# A nanobody interface with a VapC family toxin

The starting design was a nanobody (VHH) modelled against a VapC family toxin from a type II toxin-antitoxin system of Chitinophagaceae. All structures and effects on binding described here were computed, and are plausible estimates rather than measurements.

Target sequence: MVNRYLLDTNIIIARFDESLPEKGKNFLDKIGSELSVITRIELLGWGSLTVETYIRMTDFVNDSIVYLLTESITRKAIDLRQTFKRLKTPDAIIAATAIEHGLALVTRNLDDFKQIPGLTIIKPFDLN

Starting design: EVQLVESGGGLVQAGGSLRLSCVASGIDISDHYMAWYRQPPGNERDWVATIYDDRTGYADSVKGRFTVSRDNAKNTLYLQMNSLEPEDTATYYCWDFSRDIWGQGTLVTVSS

Folding the sequences together gives this model.
């Protein structure tokens, strides 16, 4: 079965800094790259990026599907914020994007997302 | 001249605590994606903890025991390490994603 995956910022950076275990790297190499607009902003929006890092992240984003903040994602993010008071707006939008597009979220940040119904989470650091 | 300088390492008995510091100079790290890594003797560098914006993340081996934080007024990243175990023995490094720079490391030795 072909599954589709939404990548968040921390796992993308982990792939580039090569901190992932070999099985996690292999997993990420096999899947397509789909991102929330939040993740695009986060990857490219840090101050002081070197030209090299900016180009690498831009190339990665250009090879990715980037989901805009649509009305359906907005409504879902509002609901998630109302239900989960500690869930910050960027995370609510990422979760809503995954849910509304039927994507599994690939991340290191399990605790922020693990309570959300309908959200499948993949943690590449735990893969065998 | 951008530098990251770690400090606070040392010898501690198992169950003890240490706080590591990473002082940045030549760059304002207040909004940066920053991380702590460690390299046990004779082994590869392992990810420990990450902080960016108001988000943090931890390796499973340190979750609940270690806390990453940042003091923007001091331009300093911290790693509070509690309930230390001999397996935490390593040289600890801080890393800045924006500049792709590493500190020189600070050694933590946990004795049983």
């Amino acid at each position: 079965m072909v599954n589709r995956y939404l990548l968040d910022t921390n796992i993308i950076i982990a792939r580039f800094d090569e901190s992932l275990p070999e099985k996690g790297k292999n997993f990420l190499d096999k899947i397509g790259s789909e991102l929330s607009v939040i993740t695009r902003i986060e990857l490219l929006g840090w101050g002081s990026l070197t030209v090299e890092t900016y180009i690498r992240m831009t190339d990665f984003v250009n090879d990715s599907i980037v989901y805009l903040l649509t009305e359906s994602i907005t409504r879902k993010a509002i609901d998630l914020r109302q239900t989960f008071k500690r869930l910050k707006t960027p995370d609510a939008i990422i979760a809503a994007t995954a849910i509304e597009h039927g994507l599994a979220l690939v991340t290191r940040n399990l605790d922020d997302f693990k309570q959300i119904p309908g959200l499948t989470i993949i943690k590449p650091f735990d893969l065998n | 001249e951008v530098q990251l300088v770690e400090s606070g390492g040392g010898l501690v008995q198992a169950g003890g605590s240490l706080r590591l510091s990473c002082v940045a100079s030549g760059i304002d790290i207040s909004d940066h994606y920053m991380a702590w890594y460690r390299q046990p003797p004779g082994n590869e560098r392992d990810w420990v903890a990450t902080i960016y914006d108001d988000r943090t993340g931890y390796a499973d081996s340190v979750k609940g025991r270690f806390t990453v934080s940042r003091d923007n007024a001091k331009n300093t990243l911290y790693l509070q390490m509690n309930s230390l175990e001999p397996e935490d023995t390593a040289t600890y490094y801080c890393w800045d994603f924006s500049r792709d720079i590493w500190g020189q490391g600070t050694l933590v030795t946990v004795s049983s």

Residues are numbered sequentially along each chain, not by an antibody scheme. The binder's CDR1 and CDR3 lay against the target loop from Trp46 to Thr50 and the helical surface around Ile13. CDR2 faced target Asn10, Glu42 and Asp91, while framework residues reached target Asp17, Arg108, Lys123 and Phe125. Each variant was compared with the best design at that point, called the parent sequence.

## CDR1 and CDR2 around target Asn10 and Glu42

Introduced into the binder, Tyr52→Pro gave a predicted affinity that was severely compromised. The CDR2 tyrosine had rested against target Thr9, Asn10 and Trp46 and hydrogen-bonded to Asn10. The variant could not be placed reliably, perhaps because proline removed these contacts and constrained the backbone.

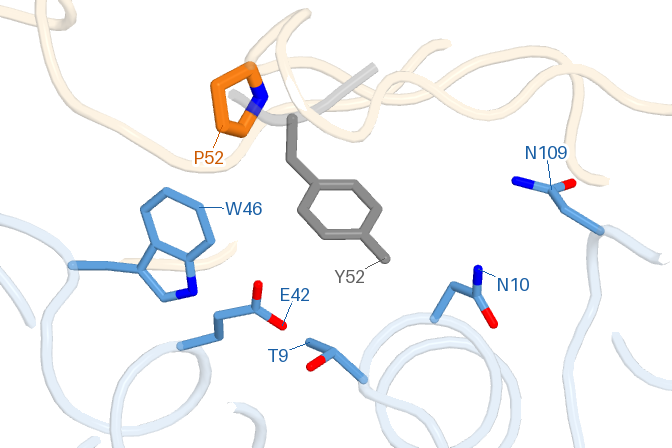
Tyr52→Pro near target Thr9, Asn10 and Trp46, with the old side chain gray, the new one orange and target residues blue. Only one of the repeated predictions is pictured each time, with dashes for its possible hydrogen bonds; the discussion ignores those that don't recur across predictions.

Versus the parent sequence, the Ile27→Val/Tyr33→His/Arg55→Tyr/Trp95→Gly variant was predicted to bind far more weakly. Binder Arg55 had formed salt bridges with target Glu42 and Asp91, Tyr33 and Trp95 had covered target Ile13, and Ile27 had met target Ser48. No dependable complex emerged, and no single change could be blamed.

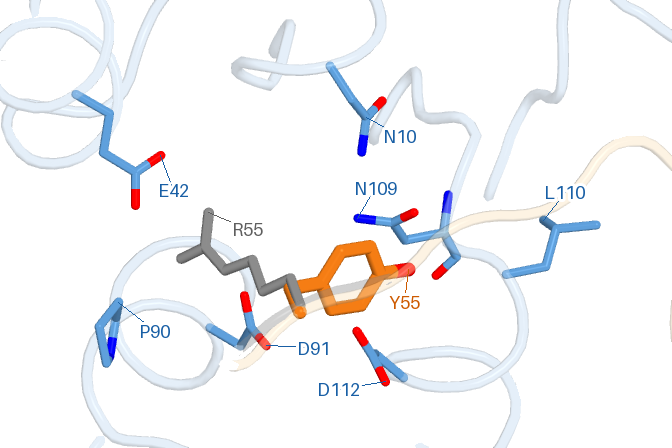
Arg55→Tyr near target Glu42 and Asp91, overlaid on the parent's pose.

The computed outcome of His32→Tyr/Asp53→Tyr/Asp54→Tyr for engagement of the target was an improvement. In CDR1, position 32 exchanged a hydrogen bond to the backbone of target Gly47 for bonds to Ser48 and packing against Trp46 and Ser48. In CDR2, Tyr53 lay against target Glu42 and Trp46, replacing an aspartate that had sat close to the like-charged Glu42. Position 54, previously just grazing target Lys88, now covered Lys88, Pro90 and Asp91 and hydrogen-bonded to Asp91. Reduced repulsion and broader packing probably both helped, and all three changes were carried forward.

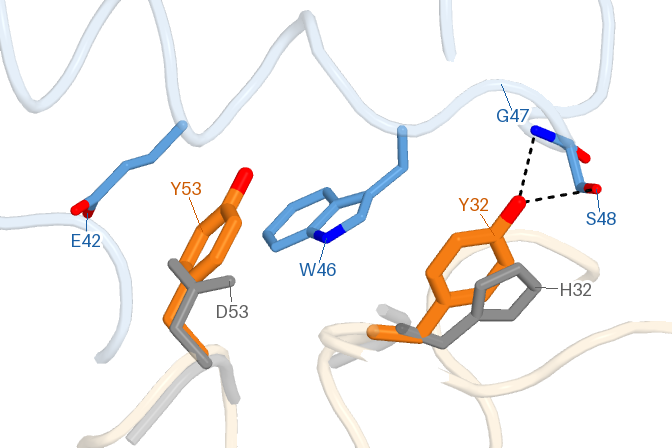
His32→Tyr/Asp53→Tyr beside target Glu42, Trp46, Gly47 and Ser48.

Introducing Ile27→Trp/Tyr52→Asp/Phe97→His/Arg99→Lys sharply reduced the expected affinity. In CDR3, Phe97 had occupied a largely hydrophobic patch of target Ile13, Trp46, Leu49, Thr53 and Met57. Histidine may have been too polar there, and aspartate lacked the ring of binder Tyr52, but the modelled complex was too uncertain to show new contacts.

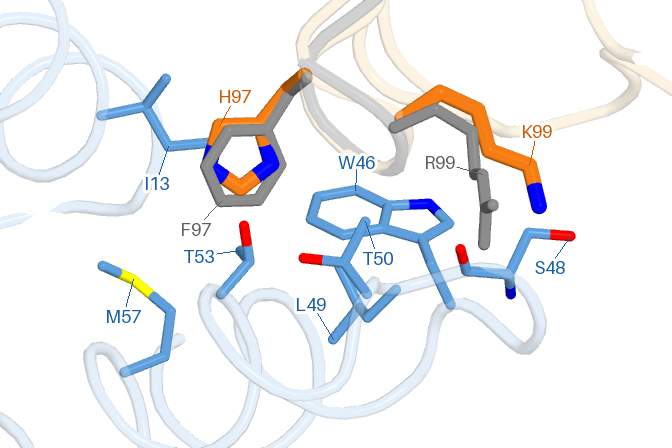
Phe97→His/Arg99→Lys near target Ile13, Trp46 and Ser48, overlaid on the parent's pose.

Relative to the parent sequence, the Ile27→Pro/Tyr32→His/Tyr52→Phe variant was modelled as a much weaker binder. Both new CDR1 residues only brushed the target loop, and the hydrogen bonds from position 32 to target Ser48 disappeared. Binder Phe52 met target Thr9, Glu42 and Trp46 but lost the tyrosine's bonds to Asn10 and Asn109, suggesting that packing alone was insufficient.

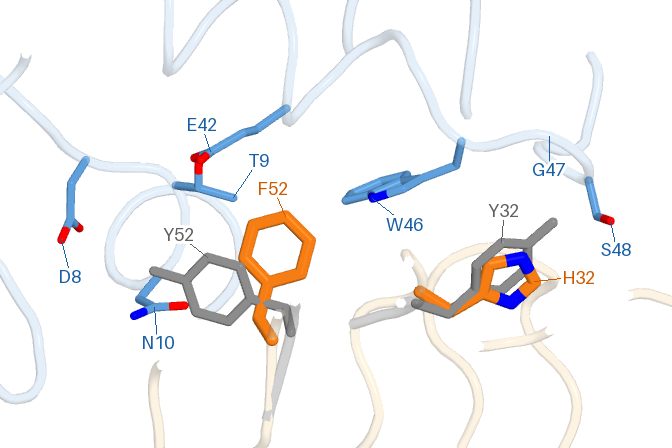
Tyr32→His/Tyr52→Phe with target Thr9, Asn10, Trp46 and Ser48.

## CDR3 and the target's Trp46 loop

The predicted result of Tyr32→Phe/Tyr53→Asp/Phe97→Leu/Ser98→Pro was a large loss of engagement. Binder Phe32 lacked the hydrogen bonds to target Ser48, Asp53 made no lasting contact, and Leu97 no longer reached target Leu49 or Thr53. Binder Pro98 added contact with target Trp46, but its own effect could not be separated here.

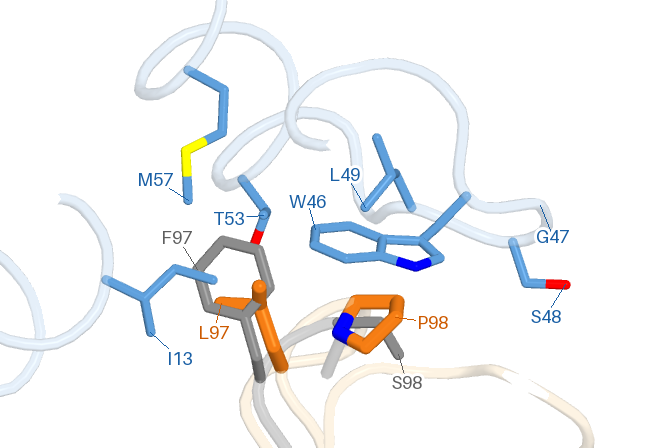
Phe97→Leu/Ser98→Pro among target Ile13, Trp46, Leu49 and Met57.

Introduced alone, Ser98→Pro gave a computed affinity that was essentially conserved. Proline kept the backbone hydrogen bond with target Thr50 and gained Trp46 packing and a backbone bond to Thr53. However, binder Ile27, Tyr32 and Arg99 each lost an interaction with target Ser48, possibly cancelling the gain. The change was not retained.

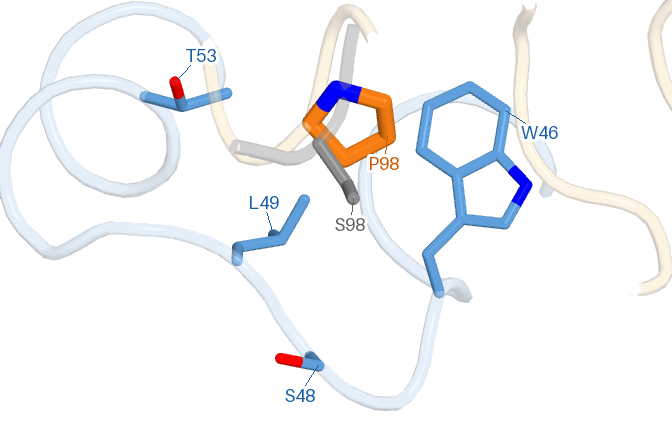
Ser98→Pro beside target Trp46, Ser48, Leu49 and Thr53.

Compared with the parent sequence, the Ser98→Thr variant was predicted to bind more tightly. Threonine preserved the contacts with target Leu49 and Thr50 and also reached Trp46 and Ser48. Its extra methyl group plausibly improved the fit without disturbing neighbouring residues, and this variant became the parent sequence.

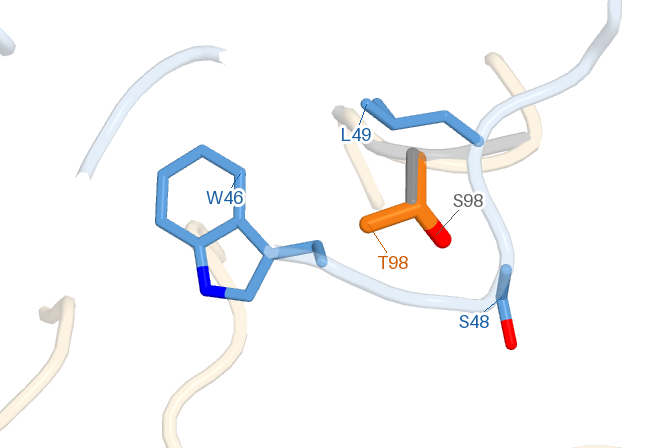
Ser98→Thr beside target Trp46, Ser48 and Leu49.

For Tyr54→Gly/Gly57→Asn/Phe97→Leu/Thr98→Pro, the modelled outcome was a substantial loss of binding. No trustworthy arrangement was obtained. Removing the binder's Tyr54 ring from target Lys88 and Asp91, and its Phe97 ring from the hydrophobic patch, may have loosened two loops at once.

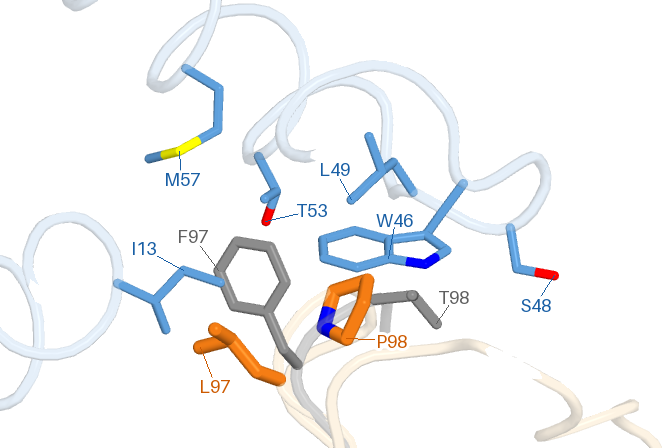
Phe97→Leu/Thr98→Pro near target Ile13, Trp46 and Leu49, overlaid on the parent's pose.

Introduced together, Ile29→Leu/Gly57→Thr/Thr98→Pro/Arg99→His improved the predicted affinity. Binder Thr57 hydrogen-bonded to the backbone of target Arg108, whereas glycine had only skimmed Asn109. Pro98 traded packing against target Ser48 for a backbone bond to target Thr53. His99 kept the bond to the target's Ser48 backbone, added one to its side chain, and lay against Leu49 instead of Thr50. Position 29 made no persistent contact before or after. The new hydrogen bonds may explain the gain, although none was tested in isolation here. All four changes were kept.

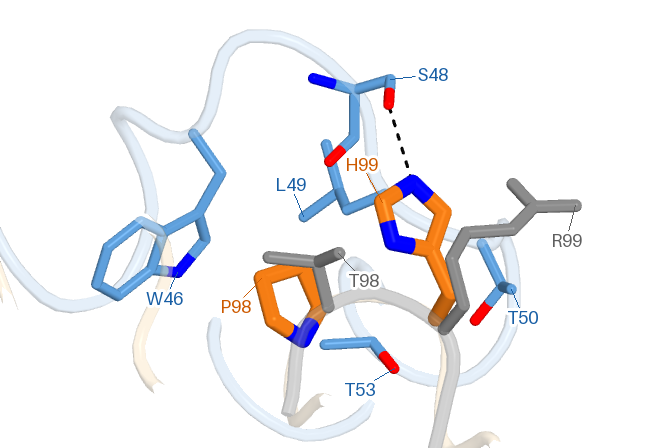
Thr98→Pro/Arg99→His along target Trp46, Ser48, Leu49, Thr50 and Thr53.

## CDR1 and CDR2 from target Trp46 to Arg108

Against the new parent sequence, the Tyr32→Lys/Tyr54→Thr/Arg55→Asn/Thr57→Tyr variant was expected to bind far more weakly. The replaced residues had made polar contacts with target Ser48, Asp91, Glu42 and Arg108. The variant's position was unresolved, but neutral asparagine could not have reproduced the arginine's salt bridges.

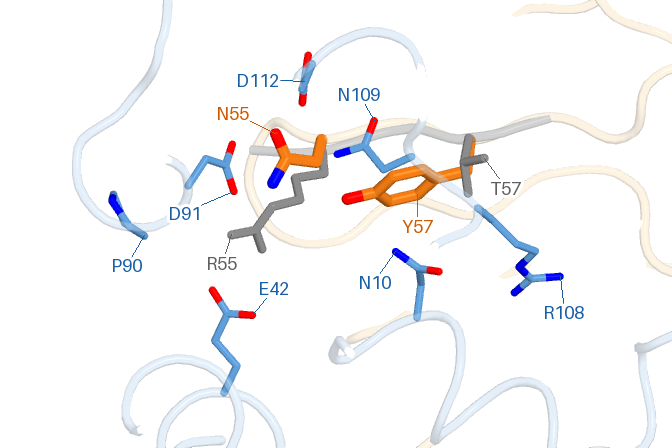
Arg55→Asn/Thr57→Tyr near target Glu42, Asp91 and Arg108, overlaid on the parent's pose.

The computed effect of Tyr32→Leu/Tyr33→Phe/Tyr53→Gln/Phe97→Gly on engagement was a large loss. All four original rings had touched target Trp46, and three were removed. This probably stripped away much of the packing around the tryptophan, though no reliable complex was available to inspect.

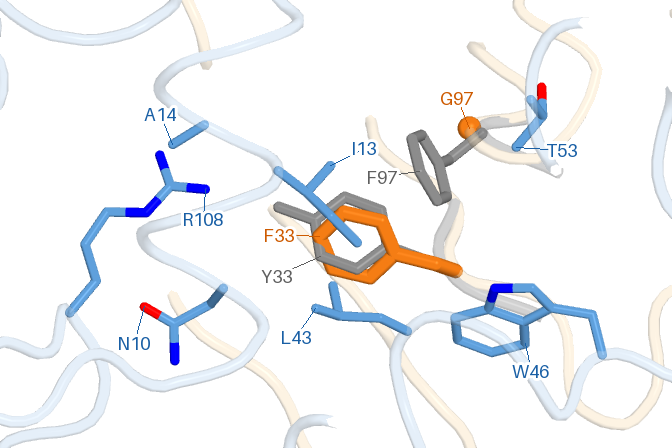
Tyr33→Phe/Phe97→Gly near target Ile13, Trp46 and Arg108, overlaid on the parent's pose.

On its own, Tyr33→Arg left the predicted affinity greatly compromised. This CDR1 tyrosine had lain against target Asn10, Ile13 and Trp46 and hydrogen-bonded to Arg108. The variant found no convincing placement, plausibly because a flexible cation suited neither the hydrophobic surface nor the nearby target arginine.

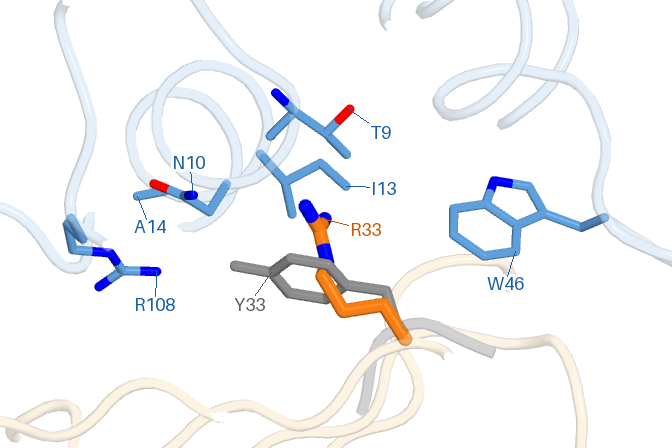
Tyr33→Arg near target Asn10, Ile13 and Arg108, overlaid on the parent's pose.

Versus the parent sequence, the Tyr33→Ile/Tyr52→Leu/Tyr53→Thr variant had much weaker modelled binding. The three tyrosines had spanned target Thr9, Asn10, Ile13, Glu42 and Trp46. Smaller side chains presumably could not match their reach, although the new contacts remained undetermined.

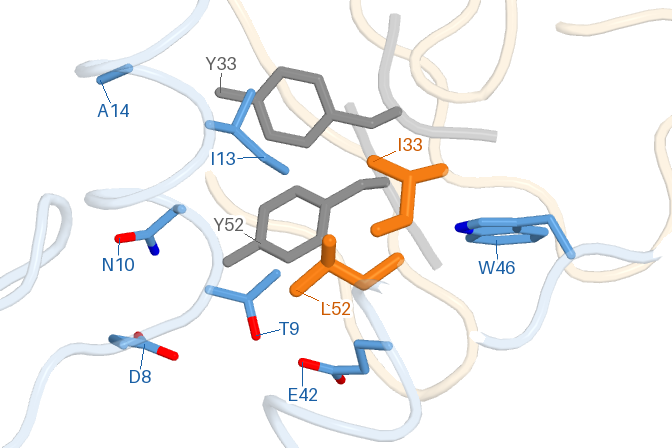
Tyr33→Ile/Tyr52→Leu with target Thr9, Asn10, Ile13 and Trp46.

The predicted outcome of Thr57→Ser for engagement was no appreciable change. Serine rested against target Arg108 without the hydrogen bond to its backbone, suggesting that this CDR2 bond was dispensable. Threonine was retained.

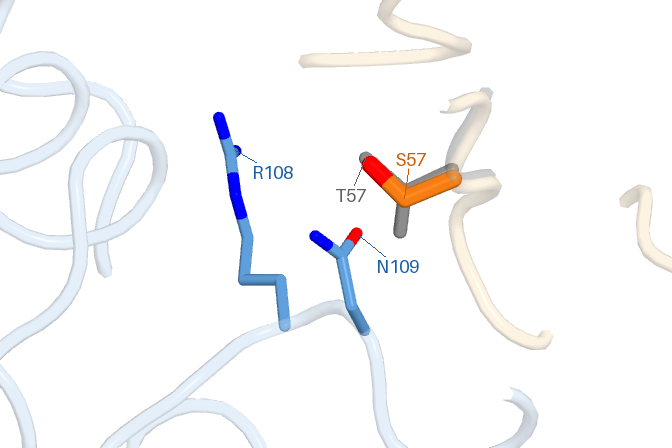
Thr57→Ser beside target Arg108 and Asn109.

Introduced into CDR1, Asp31→Ser lowered the computed affinity. Both residues made only glancing contact with target Trp46. Elsewhere, binder Tyr32 gained contact with target Gly47, and framework Trp47 lost contact with target Ser19. These shifts did not clearly explain the result.

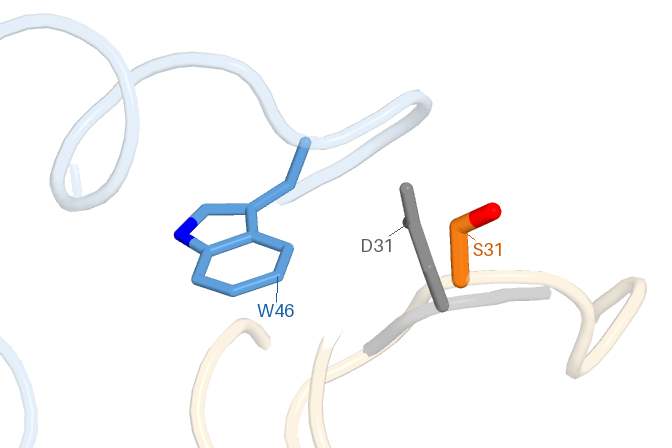
Asp31→Ser beside target Trp46.

Compared with the parent sequence, the Tyr52→Asn/Tyr54→Asn/Arg55→Val variant was predicted to bind far less tightly. It could not be positioned with confidence. CDR2 had lost its rings against target Asn10 and Pro90 and its charge pairing with target Glu42 and Asp91, probably leaving little to anchor that loop.

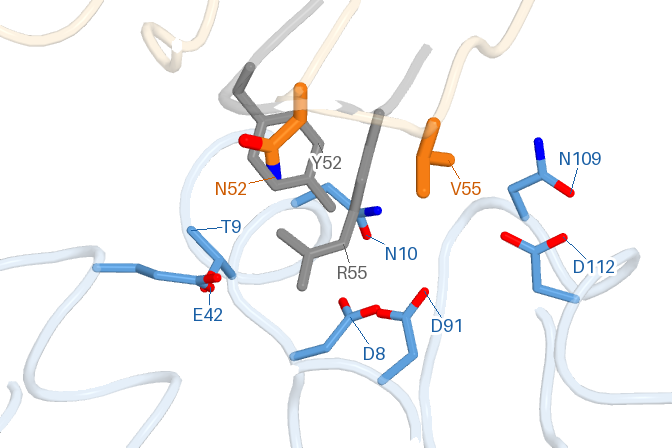
Tyr52→Asn/Arg55→Val near target Asn10, Glu42 and Asp91.

## The interface as a whole

The best design carried Ile29→Leu/His32→Tyr/Asp53→Tyr/Asp54→Tyr/Gly57→Thr/Ser98→Pro/Arg99→His and was predicted to bind far better than the starting design.

Final design: EVQLVESGGGLVQAGGSLRLSCVASGIDLSDYYMAWYRQPPGNERDWVATIYYYRTTYADSVKGRFTVSRDNAKNTLYLQMNSLEPEDTATYYCWDFPHDIWGQGTLVTVSS

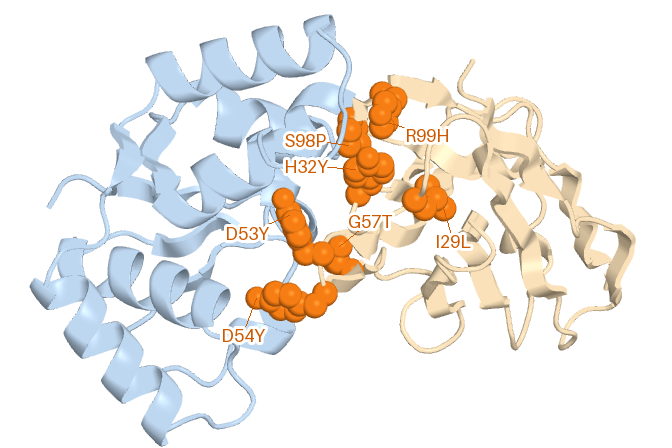
The final complex, with the target pale blue, the binder pale orange and side chains that differ from the start as orange spheres.

The predictions favored an aromatic binder surface that also formed hydrogen bonds. Single changes most directly supported Tyr33, against target Ile13 and Trp46, and Tyr52, against target Asn10. Combined changes pointed to tyrosines at 32, 53 and 54, a positive Arg55 between target Glu42 and Asp91, and Phe97 on the hydrophobic patch. Binder Tyr37, Trp47, Asp60 and Trp95 supplied further contacts but were never varied individually.

At binder position 98, serine, threonine and proline all kept the backbone bond to target Thr50. Threonine was favored over serine, and proline advanced only in a combination that included His99. Position 57 accepted either threonine or serine. The predictions disfavored replacing Asp31 with serine, placing arginine at 33 or proline at 52, and combinations that shrank the central aromatic residues, removed the charge at 55 or returned an acid to 53.